Interviewer: The target is an antibiotic biosynthesis monooxygenase family protein from Solimonas, with this sequence: METPSPELESPELETPAPFIVVNTFTLKRGQLDAFIAAQRDGLLAMRGRIDGLLGSRLHRALERDQALLVSVFASRAAFERFRDGELFAAHRARLAPFIERTEPVFYAPAYAAGSV

The starting design is a 90-residue minibinder: SSSGYDFFFANEATRRALLNYLFMLLRWALEEGDAAGAASKISEILAVLREAGASKETIRKYVRVLRRLKKRYPEYFERFEGEIRELERR

Backbone model:
Amino acid sequence: METPSPELESPELETPAPFIVVNTFTLKRGQLDAFIAAQRDGLLAMRGRIDGLLGSRLHRALERDQALLVSVFASRAAFERFRDGELFAAHRARLAPFIERTEPVFYAPAYAAGSV
Amino acid sequence: SSSGYDFFFANEATRRALLNYLFMLLRWALEEGDAAGAASKISEILAVLREAGASKETIRKYVRVLRRLKKRYPEYFERFEGEIRELERR
């Protein structure tokens, strides 16, 4: 039971672990809603054009002008290509008027529960 | 699409990487007996496989993984049997 067949082990054994990017955005005062709208519009504009982006979820802070973006990339290399490319440069330029500071931190998955 | 997954698929390699991640999450849910989590992830996997752009090779590969998991955790897959069979016919 602990040692399944190599052919049926699972595709993820043959691929890099997902690379998780957690970005905390500190927004200029009063700019949180504008930031969220611009971030969403930018993501839609990049629809289907970000190689290796598996998904993302944006969270608004309840008591401050801050947002938390959790993005999952197929690999660190996929994230670095996006970060260093023209799509992200254009997206960052559109967001810049709203942002005071960004703080990226990188993670590997540890566990998940529920439908979230 | 109904789930929005075609929104992010730049290519087949990205689709497969997403599927690998979804299966990792499904496996965690199954191992913990998390019925809601398992149902959610099976549904998401099926939605990704049903997208018009998924290749027959990709569909076949990941349906085999679903069938293996069903063998070990049959009760979690009962409500999805019809959808799995539909994919197998492609």

Where does it sit?

Designer: Its opening loop lies against target Leu43, Leu44, Arg47 and Asp51. Its first helix covers a hydrophobic surface running from target Leu54 and Val72 to Pro109 and Tyr111. Every structure and outcome here is computed from predictions of the interface, not measured. Each mutant is compared with the reference, the best design so far.

Interviewer: After D6N and A10S, how well does this binder bind?

Designer: Less well, the prediction suggests. In the binder's opening loop, Asp6 grazes target Arg47, while Ala10 brushes target Gly48, Ile50 and Asp51. Removing a negative charge near arginine may hurt, but the mutant has no reliable pose to confirm that.

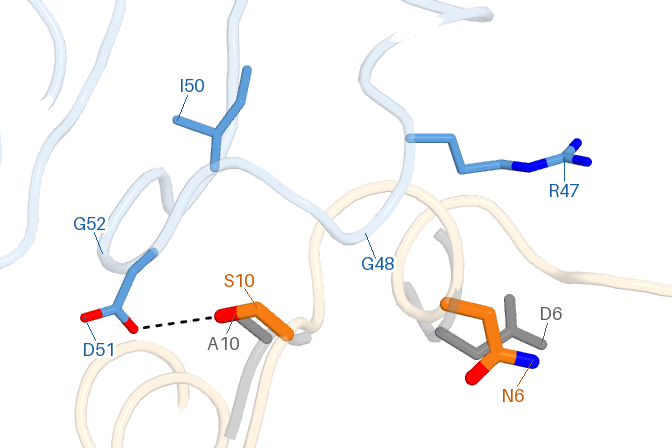
A10S and D6N, with old side chains gray and new ones orange, beside target Arg47, Ile50 and Asp51 in blue. Each close-up shows one of several predicted models, with close polar atoms joined by dashes; the discussion ignores those that don't recur across predictions.

Interviewer: What's the verdict on T14A, L18E, Y62K and R68Q?

Designer: Unfavourable, with weaker predicted binding. Binder Thr14 hydrogen-bonds to target Asp51 and the Gly52 backbone, which alanine's side chain cannot do. L18E puts charge where leucine meets target Leu54. Either could explain the uncertain pose; binder Tyr62 and Arg68 have no consistent contacts to lose.

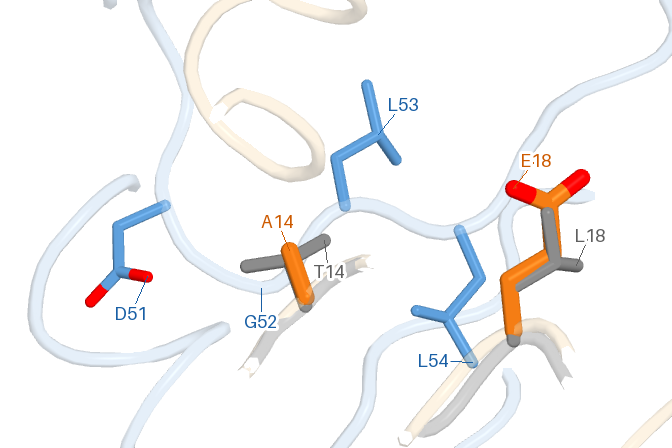
T14A and L18E, overlaid on the reference pose, with target Asp51, Gly52 and Leu54.

Interviewer: How do D6Y, F7Y, A17P and S40T look for binding?

Designer: Poor; modelled binding deteriorates. Binder Phe7 normally rests on target Leu43, Leu44 and Arg47, and binder Ala17 on target Leu54. Proline may distort the first helix, but with several swaps and no dependable placement, the cause stays open.

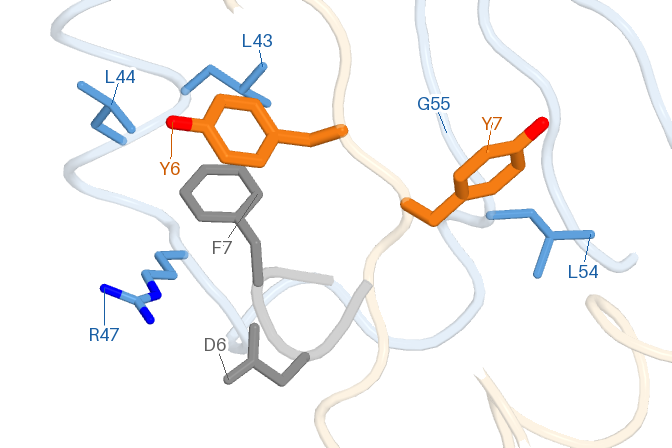
D6Y and F7Y, overlaid on the reference pose, with target Leu43, Leu44 and Arg47.

Interviewer: With T14D and S40R, how well does it bind?

Designer: Probably less well than before, by the prediction. Aspartate replaces the binder's hydrogen-bond donor beside target Asp51, so like charges may repel. Arginine adds bulk where binder Ser40 meets target Ser115. The new contacts are unresolved.

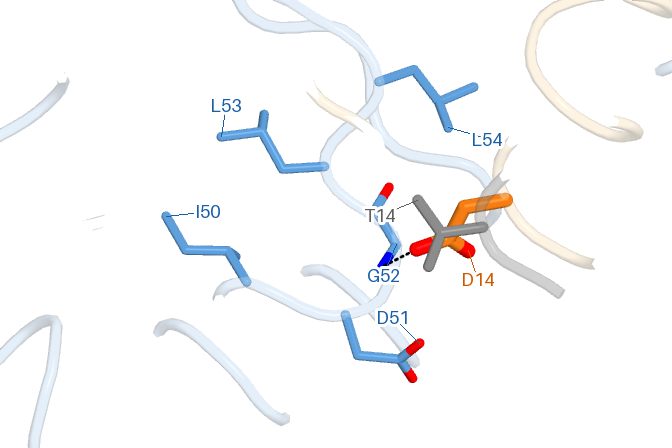
T14D with target Asp51, Gly52 and Leu54.

Interviewer: What's the verdict on A10G and W28E?

Designer: Neutral. Predicted binding is about unchanged. Binder Trp28 lies across target Pro109 through Ala112, whereas glutamate only skims that stretch, and binder Gly10 just grazes target Gly48. The pose shifts, losing hydrogen bonds to target Asp51 and Thr15. The contacts don't explain why this is tolerated, and the swaps aren't kept.

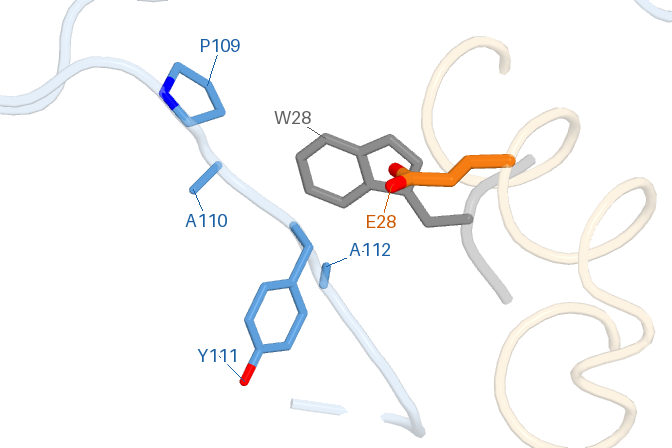
W28E with target Pro109, Ala110, Tyr111 and Ala112.

Interviewer: How do A17M, L18M, Y21N and D34S look?

Designer: Poor; binding is expected to weaken. Binder Tyr21 covers target Pro18, Leu54 and Val72, a hydrophobic patch that small, polar asparagine probably suits badly. Binder Asp34's hydrogen bond to the target Gly114 backbone is also at risk. No trustworthy pose emerges, and no swap can be blamed alone.

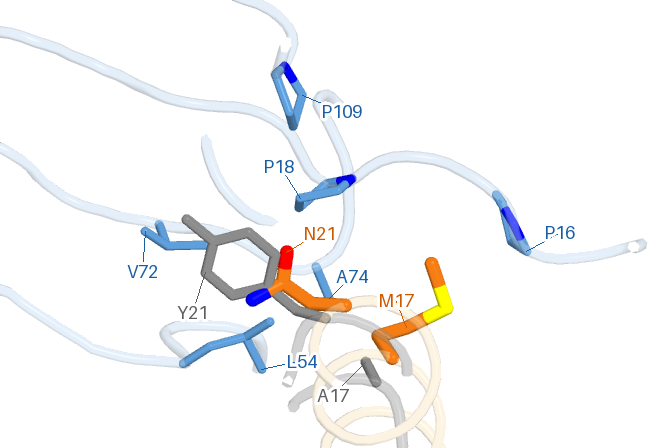
Y21N and A17M with target Pro18, Leu54 and Val72.

Interviewer: After F7Y and L18Y, how well does it bind?

Designer: About as well as before, in the prediction. Binder Tyr7 gives up phenylalanine's hold on target Leu43, Leu44, Arg47 and Gly48, but binder Phe8 picks up that arginine, perhaps compensating. Binder Tyr18 meets target Leu54 as leucine does. The reference stays.

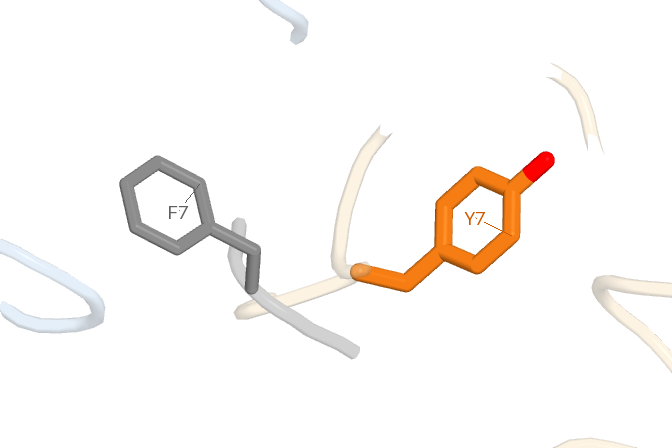
F7Y, with the old binder overlaid on the new pose and no target residue near enough to draw.

Interviewer: What's the verdict on A10L and N11S?

Designer: Unfavourable, with weaker computed binding. Binder Asn11 hydrogen-bonds to target Asp51. Serine may be too short to reach, or leucine may crowd the loop, though the mutant's placement is too uncertain to tell.

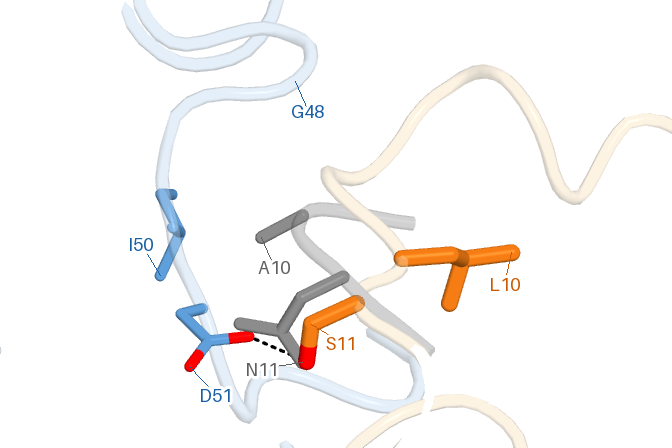
A10L and N11S with target Gly48, Ile50 and Asp51.

Interviewer: How do A10V and Y21W look for binding?

Designer: Poor; predicted binding falls. Valine adds branching near target Ile50, and tryptophan enlarges the ring facing target Pro18, Leu54 and Val72. Both are hydrophobic, so shape may be the problem, but no clear pose shows it.

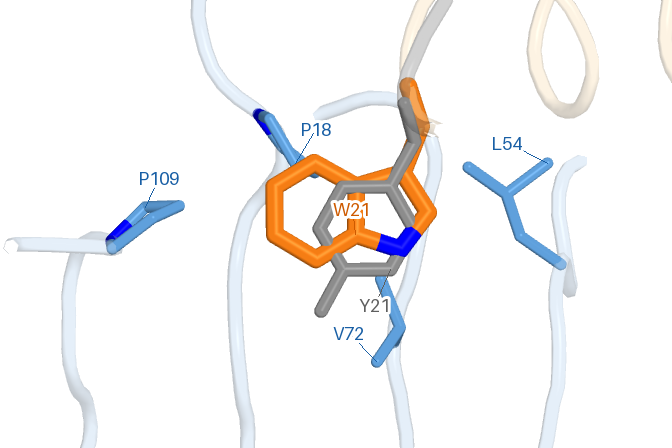
Y21W with target Pro18, Leu54, Val72 and Pro109.

Interviewer: After F8W, A10R, T14L and S40T, how well does it bind?

Designer: It is predicted to bind less well. Tryptophan may not fit where binder Phe8 meets target Leu43 and Leu53, and leucine lacks the hydroxyl that binder Thr14 offers target Asp51. Without a settled pose, these remain inferences.

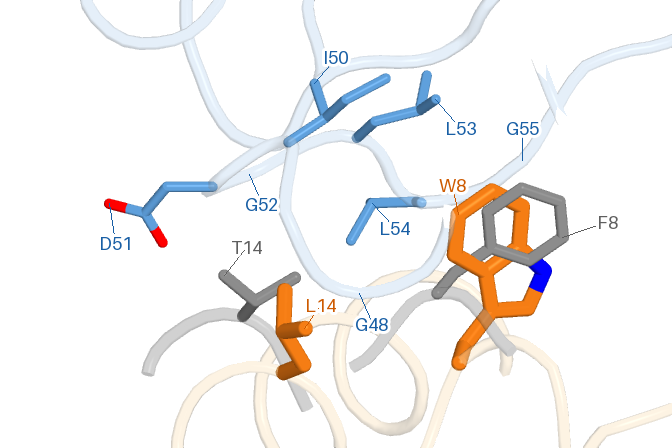
F8W and T14L with target Asp51, Gly52 and Leu53.

Interviewer: What's the verdict on N11D and F23Y?

Designer: Neutral. Computed binding is about the same, although the pose is doubtful. Binder Asn11, a partner of target Asp51, becomes an acid itself, and binder Phe23, which grazes target Glu12, gains a hydroxyl. Repulsion between the acids would be plausible, so the contacts don't explain the tie. Neither swap is kept.

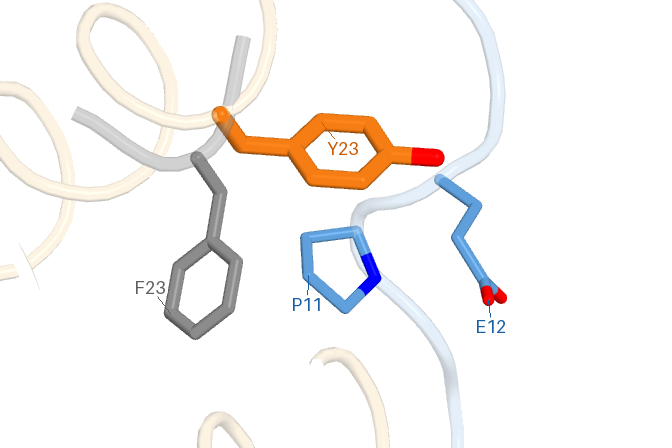
F23Y with target Pro11 and Glu12.

Interviewer: How do A17M and Y21W look?

Designer: Poor; modelled binding declines. Binder Ala17 and Tyr21 both lean on target Leu54, and enlarging them together may overfill the space. The mutant can't be placed reliably, and the starting design remains the reference.

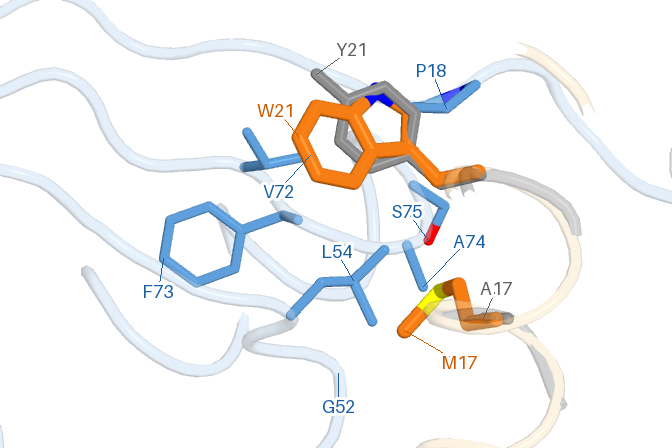
Y21W and A17M, overlaid on the reference pose, with target Pro18, Leu54 and Val72.

Interviewer: After S40H and K41R, how well does it bind?

Designer: Probably better than before, the prediction says. In the binder's second helix, His40 keeps serine's packing against target Ser115 and adds a hydrogen bond to its backbone. Binder Arg41 bonds to the backbone of target Val116, which lysine only brushes. These side chains plausibly reach the target's C-terminal backbone more easily. Binder Tyr62 also settles against target Leu13. This mutant becomes the reference.

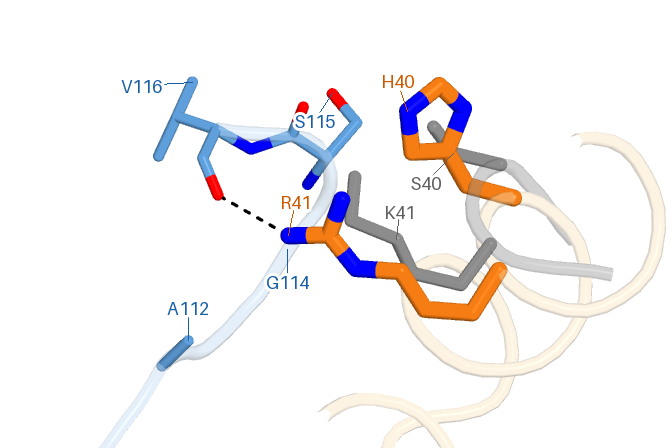
K41R and S40H with target Gly114, Ser115 and Val116.

Interviewer: What's the verdict on D6V, F8Y, L18M and R72F?

Designer: Very favourable: predicted binding improves greatly. The binder's opening loop rearranges. Its Val6 gives up the salt bridge that Asp6 makes with target Arg47 in the current reference. Binder Tyr8 lies against that arginine, whereas Phe8 covers target Leu43 and Leu53 through Gly55. Binder Phe7 leaves target Leu44, Arg47 and Gly48 for Leu53 and Leu54, and binder Tyr5 takes up target Leu44.

Elsewhere, binder Met18 keeps the contact with target Leu54, and binder Phe72 grazes target Glu7, where arginine has no lasting partner. The loop's rings may now cover the hydrophobic surface better, but no swap is isolated. All carry forward.

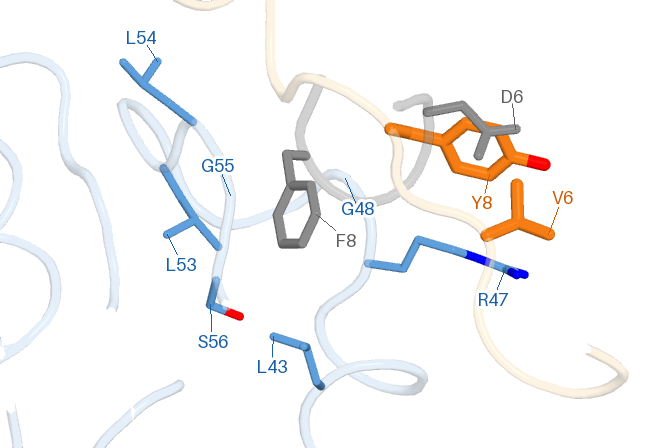
F8Y and D6V with target Leu43, Arg47, Leu53 and Leu54.

Interviewer: How do Y5L, E44Q, V65P and I84M look for binding?

Designer: Promising: computed binding improves. Binder Leu5 retains tyrosine's contacts with target Leu43 and Leu44 and also reaches Arg40, perhaps fitting that helix face more snugly. Binder Pro65 rests on target Leu13 as valine does, while binder positions 44 and 84 have no stable target contact either way. Leu5 offers the most visible explanation, but the credit belongs to the set, which joins the reference.

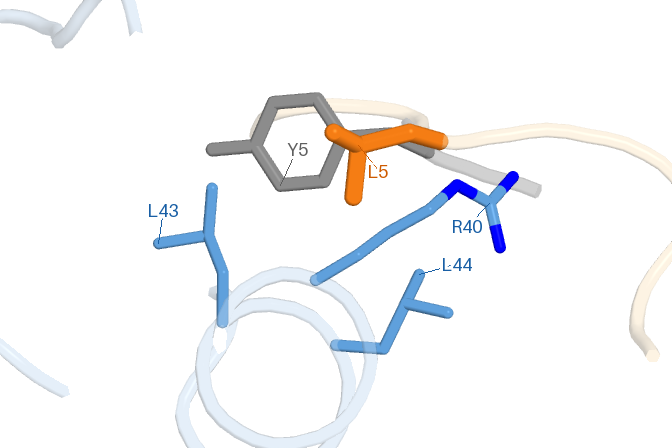
Y5L with target Arg40, Leu43 and Leu44.

Interviewer: After S3G and Y73F, how well does it bind?

Designer: It is expected to bind better. Binder Phe73, in a loop after the third helix, nestles against target Leu8, whereas tyrosine makes no lasting contact. Losing the hydroxyl may suit that nonpolar side chain. Binder Leu30 also meets this leucine, and binder Val6 gains a backbone hydrogen bond to target Arg47, though binder Arg68 loses its salt bridge with target Glu12. Binder position 3 has no regular partner before or after, but glycine could act indirectly. Both swaps stay.

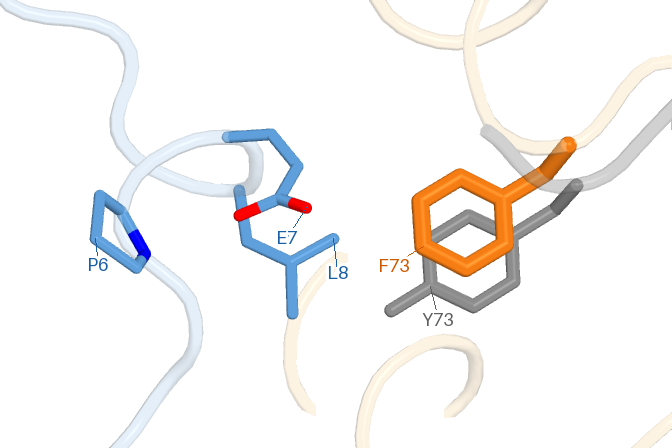
Y73F with target Pro6, Glu7 and Leu8.

Interviewer: Which design is best overall?

Designer: That last mutant, which has a confidently modelled interface and is predicted to bind far better than the start: SSGGLVFYFANEATRRAMLNYLFMLLRWALEEGDAAGAAHRISQILAVLREAGASKETIRKYVRPLRRLKKFFPEYFERFEGEMRELERR

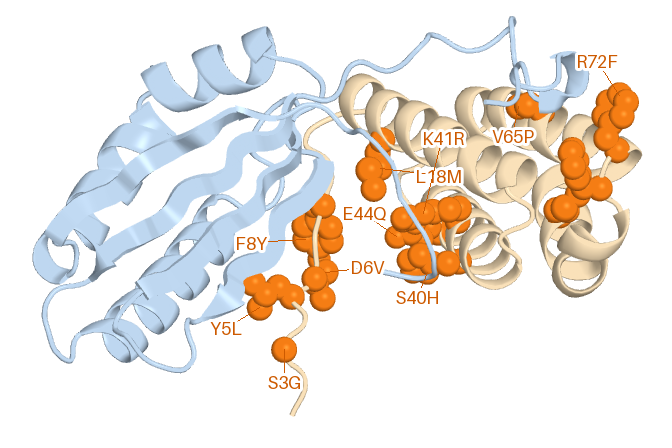
The whole final complex, with the target pale blue, the binder pale orange and side chains that differ from the start as orange spheres.

Interviewer: What does this target want from a binder?

Designer: The predictions favour hydrophobic coverage with polar anchors. In the binder's loop, that means aliphatic Leu5 against target Leu43 and Leu44, aromatic Phe7 against target Leu53 and Leu54, and Tyr8 along target Arg47. Binder Asn11 and Thr14 supply neutral hydrogen-bond partners for target Asp51. Binder Met18, Tyr21 and Met24 cover the nonpolar surface around target Leu54, Val72 and Pro109. Binder Trp28 extends that cover but appears replaceable.

They also favour holding both ends of the target. Binder His40 and Arg41 hydrogen-bond to its C-terminal backbone. Near its N-terminus, binder Leu30, Leu69 and Phe73 surround target Leu8, while binder Phe23, Tyr62 and Pro65 meet target Leu13.

They argue against replacing binder Thr14 or Tyr21, enlarging its Ala10, or putting proline or methionine at its position 17. Each of those swaps comes with others, so treat them as cautions, not established causes.